Engineer: The target is a nuclear transport factor 2 family protein from Pseudomonadota: MSSLRAFAFVALLALSSGLQPALAAQNDPKDVAAIREVVEAFRTSIIKKDKATFVTLFVSDNPAHVTWQLVDDDARVARLKTFVPEVRRVVRWPENNFLTMIDRITAVGSESIEEVFRDPVIDTDGEIASVNFNYSLLVNGKEEHWGREMWHLVRSDDGWKIISVIWSQRDPVPQ

The starting nanobody, numbered sequentially along the chain: QVQLQESGGGLVQPGGSLRLSCAASGTALSFKVMGWYRQAPGKERELVASILPTEPTNYAESVEGRFTISRDNVKNTLYLQMNSLKPEDTAMYYCRDLTTGSWGQGTQVTVSS

Computed backbone of the complex, before any changes:
Amino acid sequence: MSSLRAFAFVALLALSSGLQPALAAQNDPKDVAAIREVVEAFRTSIIKKDKATFVTLFVSDNPAHVTWQLVDDDARVARLKTFVPEVRRVVRWPENNFLTMIDRITAVGSESIEEVFRDPVIDTDGEIASVNFNYSLLVNGKEEHWGREMWHLVRSDDGWKIISVIWSQRDPVPQ
Amino acid sequence: QVQLQESGGGLVQPGGSLRLSCAASGTALSFKVMGWYRQAPGKERELVASILPTEPTNYAESVEGRFTISRDNVKNTLYLQMNSLKPEDTAMYYCRDLTTGSWGQGTQVTVSS
Repeated sequence: MSSLRAFAFVALLALSSGLQPALAAQNDPKDVAAIREVVEAFRTSIIKKDKATFVTLFVSDNPAHVTWQLVDDDARVARLKTFVPEVRRVVRWPENNFLTMIDRITAVGSESIEEVFRDPVIDTDGEIASVNFNYSLLVNGKEEHWGREMWHLVRSDDGWKIISVIWSQRDPVPQ
Repeated sequence: QVQLQESGGGLVQPGGSLRLSCAASGTALSFKVMGWYRQAPGKERELVASILPTEPTNYAESVEGRFTISRDNVKNTLYLQMNSLKPEDTAMYYCRDLTTGSWGQGTQVTVSS
């Protein structure tokens, strides 16, 4: 009689232990490697001034489908306001998108332009992803601004595609 | 090293127009906050126009509606289109990289009747 109650109690505990929530797979090496290839192509397409490759990295060639947004820090906003009083931390300008950014880069003649990525962190469940890193923008090897950059990506039928880029901008630290 | 060279100054009658150019090297203007300053004899340099990398512009009240700042990223050149010029616009005009504080050498504009 008592051993039957002990078995029922053990069976109940086993059933409740089996009700753990499902977890998405995390950072499958193949997905991480594919996303790292997008990061490298973004970086090198800027160096090479390769608009054709750059545009393929995004979910669409329509800028309305891609978030592209800077945020200036407090010090940079204060400095910029001395020249353009209406500047704000976050301003939505129609001409500030990934297409106009790469067009500005490809229009630059002899000057070198490079975005330096520092320790990018990729997080993915195989369907969506984030990439987060510290960056510097270099012109002729000299820092123009620096900050943090954050991407969101989706896995499309044509591979991993960027749907959102946000970043902060800070003036160079005085030497 | 950033270098800025202005040109296009000269002598003009009141009501005339000039276009100033500022050719840049050692930097890419498409990423810079840029400005035009002027200095009349015996006065301090004053900011007359400024432009952010992405588009927003600002003008001093004395020149608004008459002057237009712009840039050509292909030529890496900043412009100041000056229309309806007045004798009070007579000054040395300087372009400046407002990101780094670098100055050009200046170009003289003289508006005389």

Analyst: All structures and effects on binding here are computed predictions, not measurements.

Engineer: What does T57I, in the binder's CDR2, do?

Analyst: It is predicted to be neutral. Neither threonine nor isoleucine makes lasting contact with the target, so the added hydrophobicity probably has nothing to act on. The starting design stays.

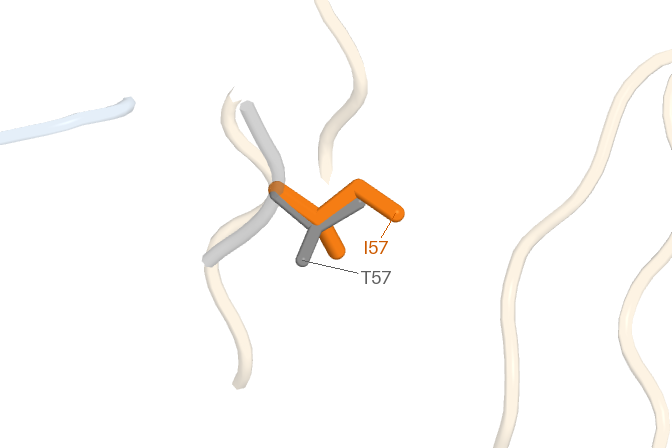
T57I, with no target residue near enough to draw; close-ups show old side chains in gray, new ones in orange and target residues in blue. In every panel, a dashed line is a polar contact in that particular model; the text counts only contacts that most of the models share.

Engineer: What about L52W+L98I, in CDR2 and CDR3?

Analyst: A large predicted loss. The binder's Leu52 lies against the target's Val84 and Trp93, while its Leu98 touches target Phe83 and hydrogen-bonds through the backbone to Arg79. The variant has no reliable modelled placement. Tryptophan's bulk or isoleucine's branching could be responsible, but the two cannot be separated.

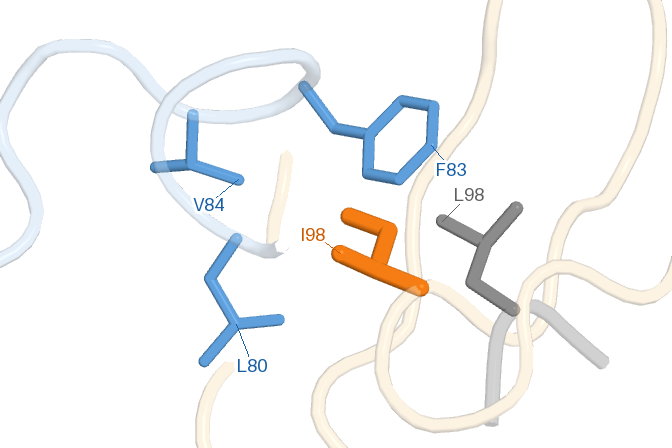
L98I beside target Leu80, Phe83 and Val84.

Engineer: And K32N, in CDR1?

Analyst: The calculation disfavors it. The binder's Lys32 forms a salt bridge with Glu144 on a target strand. Asparagine is shorter and uncharged, so it cannot replace that pairing, which may be why the complex becomes uncertain.

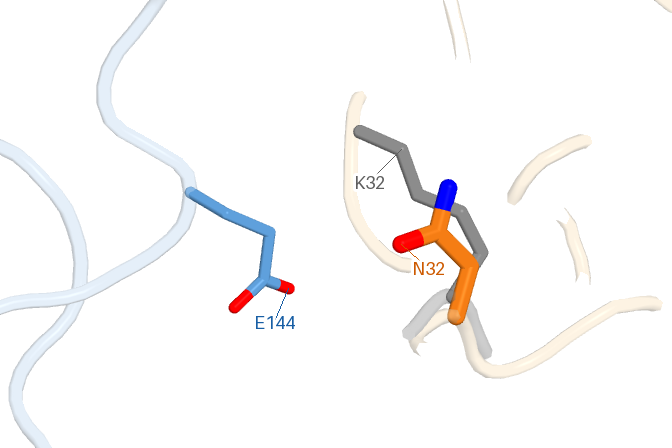
K32N beside target Glu144.

Engineer: How does G26P+V33I+S50R fare?

Analyst: It is predicted to be strongly deleterious. In the binder, Gly26 only grazes the target, Val33 meets the helical target residues Leu80 and Phe83, and Ser50 hydrogen-bonds to the Phe83 backbone. Proline could strain CDR1, or the larger side chains could crowd that helix. Without a dependable arrangement for the variant, no single change can be blamed.

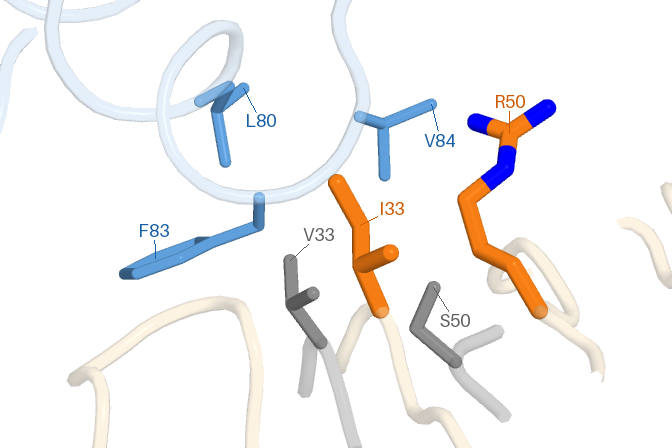
V33I and S50R near target Leu80, Phe83 and Val84.

Engineer: What happens with T54P, in CDR2?

Analyst: The prediction is essentially unchanged. Proline keeps threonine's contacts with the target's Trp93 and Asn96, suggesting that the hydroxyl is dispensable. Binder Val33 loses Phe83 and Leu52 loses Trp93, with little apparent cost. The starting design remains the best design so far.

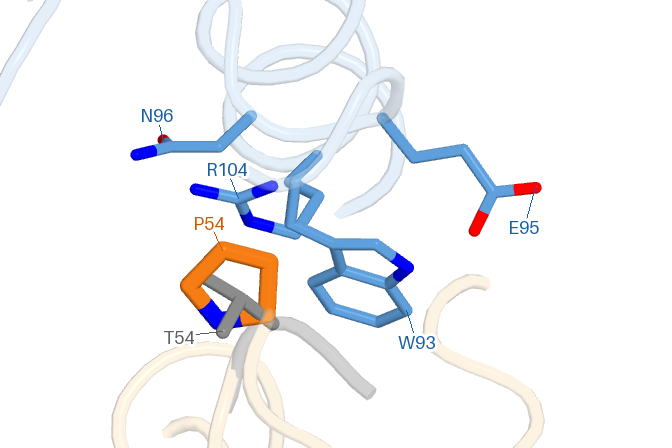
T54P with target Trp93, Glu95, Asn96 and Arg104.

Engineer: What about S30A, in CDR1?

Analyst: That is a predicted gain, and it is carried forward. Serine rests against the target's Arg104, whereas alanine only brushes Arg104 and Val108, so direct contact does not explain it. A small shift of the binder might: its Asn58 gains a hydrogen bond to the target's Phe83 backbone, although Val33 loses touch with Phe83.

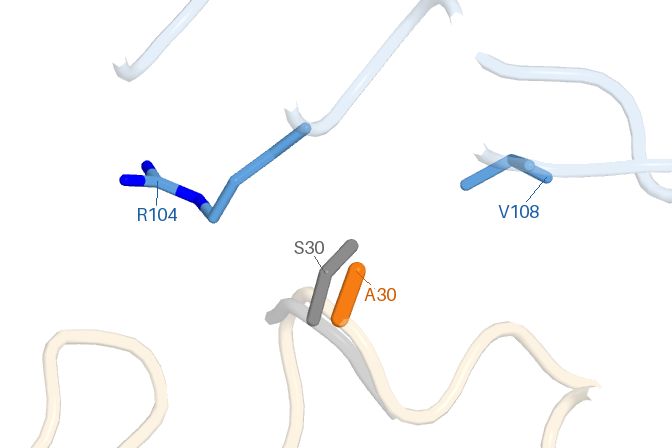
S30A near target Arg104 and Val108.

Engineer: On that background, what does K32Y+L52Y do?

Analyst: It is predicted to be deleterious. Tyr32 still touches the target's Glu144 but cannot form lysine's salt bridge. Tyr52 keeps leucine's contacts with target Val84 and Trp93, yet binder Ser50 loses its hold on Phe83, and Asn58 slips off Pro85. The missing charge fits the K32N result, though the larger ring at 52 may also contribute.

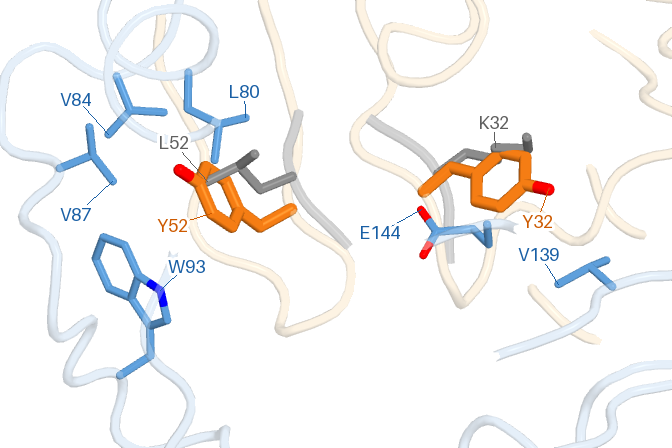
K32Y and L52Y with target Leu80, Val84, Val87, Trp93, Val139 and Glu144.

Engineer: And A28V, in CDR1?

Analyst: Neutral, by the calculation. Valine retains alanine's contacts with the target's Val108 and Glu111 and also reaches Val139. There seems to be room for more hydrocarbon, but the best design so far keeps alanine.

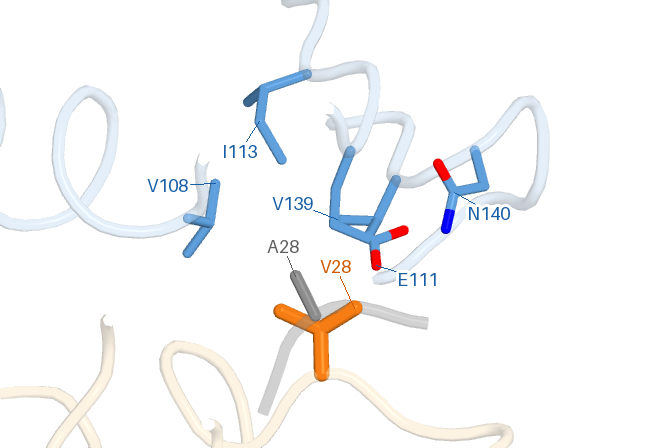
A28V among target Val108, Glu111, Ile113, Val139 and Asn140.

Engineer: How about V33D, also in CDR1?

Analyst: The calculation favors it, making this the best design so far. Valine touches the target's Leu80, while aspartate forms salt bridges with Arg76 and Arg79 on the same helix. A position that looks hydrophobic is thus within reach of positive charge. That pairing appears to outweigh binder Ser50 letting go of Phe83, Leu52 leaving Val84, and binder Glu55 approaching the like-charged target Asp72.

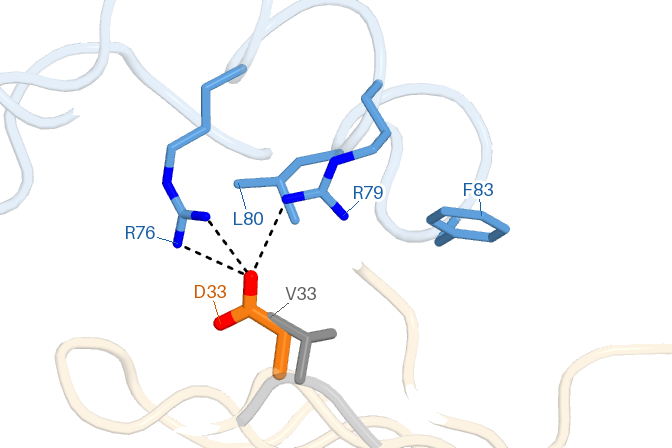
V33D with target Arg76, Arg79, Leu80 and Phe83.

Engineer: What does P56E do in CDR2?

Analyst: There is no clear predicted gain or loss. Glutamate lies against the target's Trp93, as proline does, and adds a hydrogen bond to it. Binder Ser50 recovers its bond to Phe83, while Leu52 and Thr54 give up contacts with target Leu80 and Leu70. These shifts may cancel, and the change is not kept.

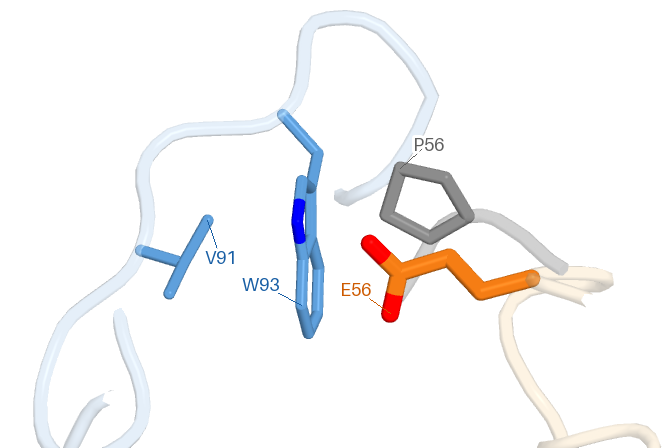
P56E near target Val91 and Trp93.

Engineer: And A28L?

Analyst: It is predicted to be neutral, so alanine stays. Leucine extends the contact from the target's Val108 to Glu111 and Val139, touching the same residues as valine. Extra bulk here seems tolerated but insufficient alone.

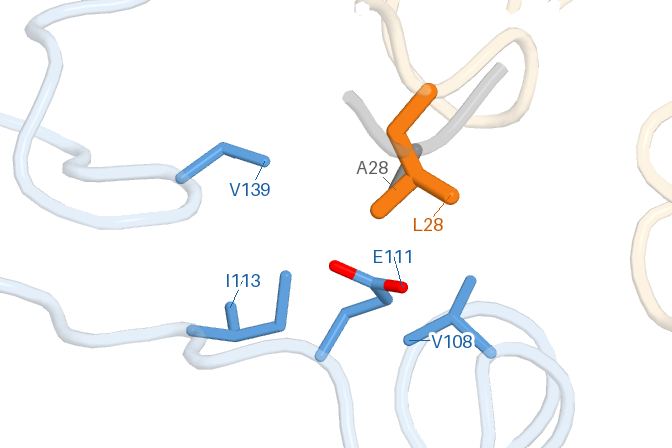
A28L with target Val108, Glu111, Ile113 and Val139.

Engineer: What about T54S?

Analyst: The calculation is indifferent, and threonine stays. Serine keeps the contact with the target's Leu70 but drops Asn96. Together with the proline result, this suggests that position 54 accepts various small side chains.

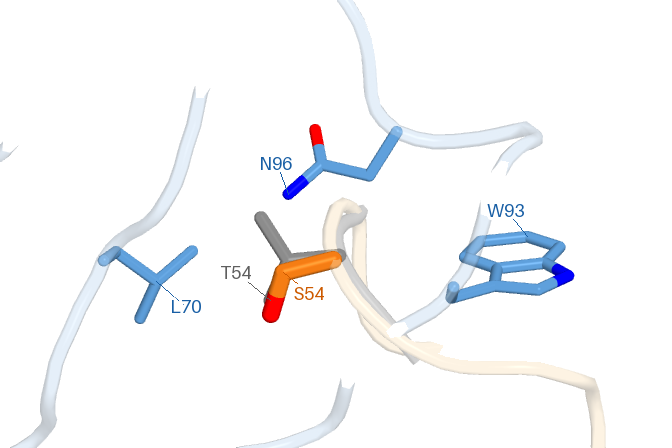
T54S with target Leu70, Trp93 and Asn96.

Engineer: How does T27R+F31K+T99E, spanning CDR1 and CDR3, turn out?

Analyst: It is strongly disfavored, and the predicted placement becomes unreliable. The binder's Thr27 skims the target and Thr99 touches target Asp171, while Phe31 sits in a hydrophobic patch of target Ile105, Ile113 and Leu137. Lysine in that patch is a plausible cause, since burying a charge is costly, but the other changes cannot be cleared.

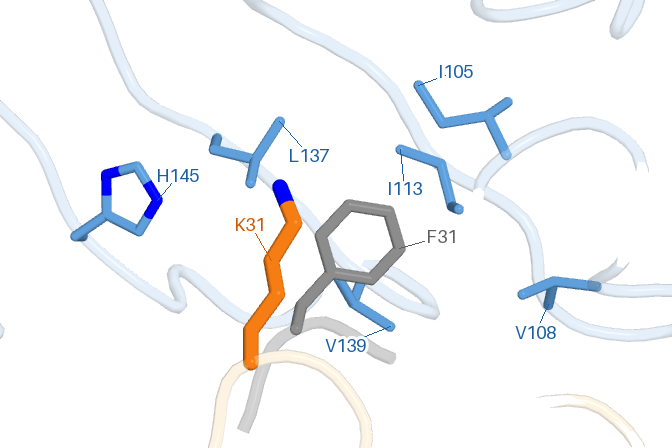
F31K among target Ile105, Val108, Ile113, Leu137, Val139 and His145.

Engineer: What if A28V+P56E are combined?

Analyst: Together they are predicted to be beneficial, and both are kept. Val28 adds the target's Glu111 and Val139 to alanine's Val108 contact. Glu56 stays against Trp93, now without the hydrogen bond. Binder Ser50 regains its bond to the Phe83 backbone and Glu55 moves away from Asp72, though Phe31 loses Ile105. Each change was neutral alone, A28V before Asp33 was present, so small advantages may be adding up.

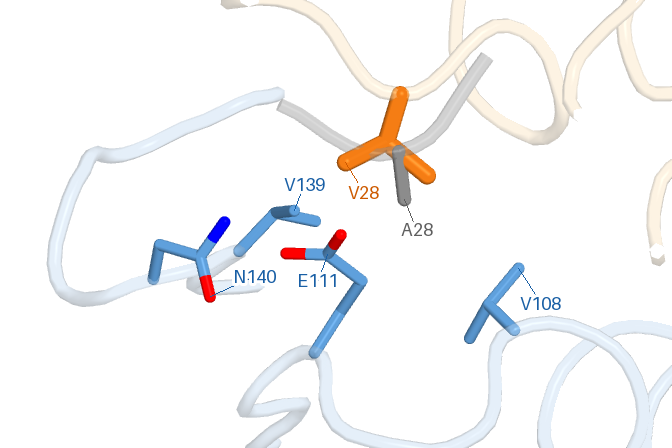
A28V with target Val108, Glu111, Val139 and Asn140.

Engineer: What about D33S+Y59G, in CDR1 and CDR2?

Analyst: A predicted loss. Serine gives up aspartate's salt bridges to the target's Arg76 and Arg79 and only grazes Leu80. Glycine removes tyrosine's faint contact with target Pro85. Binder Leu47 loses Phe83 and Ser50 loses its hydrogen bond, despite a new salt bridge from binder Glu56 to target Arg88. Removing the charge at 33 fits the V33D result, but losing tyrosine could also unsettle the nanobody.

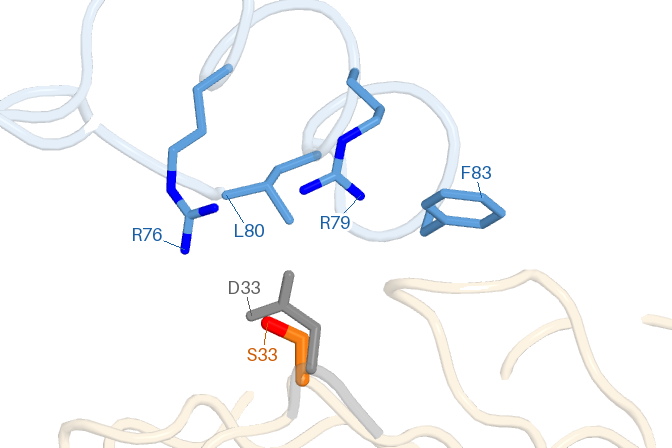
D33S with target Arg76, Arg79, Leu80 and Phe83.

Engineer: And E55G+L98E+T99D, across CDR2 and CDR3?

Analyst: The combination is favored by the calculation and carried forward. Gly55 keeps the backbone hydrogen bond to the target's Trp93 while removing an acid that touched target Glu95. Glu98 preserves leucine's backbone bond to Arg79 and its contact with Phe83. Asp99 turns threonine's slight touch on Arg79 into a salt bridge, though it sits near the target's negative Glu144. Better charge matching is a reasonable inference, but no change is isolated.

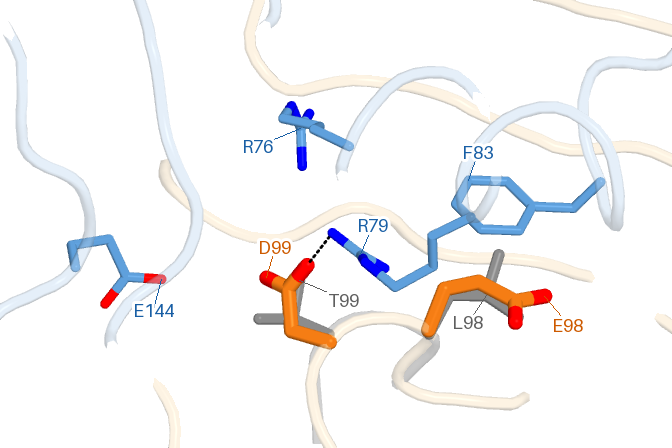
L98E and T99D with target Arg76, Arg79, Phe83 and Glu144.

Engineer: Which design is best overall?

Analyst: The one carrying A28V+S30A+V33D+E55G+P56E+L98E+T99D. It shows a large predicted gain over the start, and its modelled interface is confident: QVQLQESGGGLVQPGGSLRLSCAASGTVLAFKDMGWYRQAPGKERELVASILPTGETNYAESVEGRFTISRDNVKNTLYLQMNSLKPEDTAMYYCRDEDTGSWGQGTQVTVSS

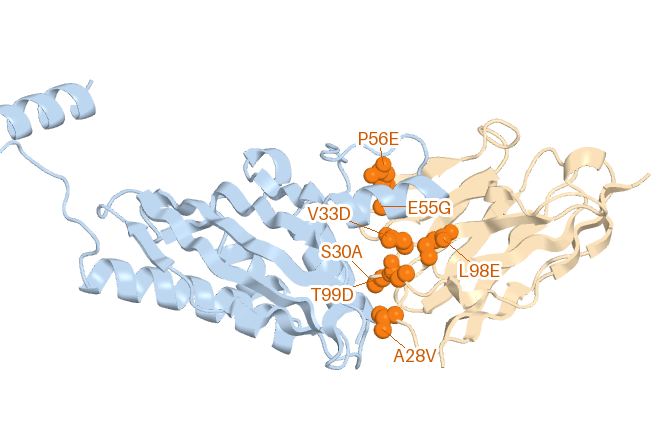
The whole final complex, with the target pale blue, the binder pale orange and side chains that differ from the start as orange spheres.

Engineer: So what does this target want from a binder?

Analyst: The predictions favor matched charges around hydrophobic contacts. The target's Arg76 and Arg79 suit aspartate at binder position 33, and Arg79 also accepts Asp99, whose support comes only from a combined variant. Target Glu144 calls for a positive partner, supplied by Lys32.

The binder's Phe31 covers target Val108, Ile113, Leu137 and Val139, with Val28 alongside and a small alanine favored at 30. Target Phe83 is surrounded by binder Asp33, Leu47, Ser50 and Glu98, and its backbone bonds to Ser50 and Asn58. Leu52 meets target Val84, while Gly55 and Glu56 engage Trp93. Positions 54 and 57 tolerate the changes tried.

The predictions argue against removing the charge at 32 and, less certainly because the changes came in groups, against neutralizing 33, putting a charge at 31, or placing bulky side chains at 50 and 52.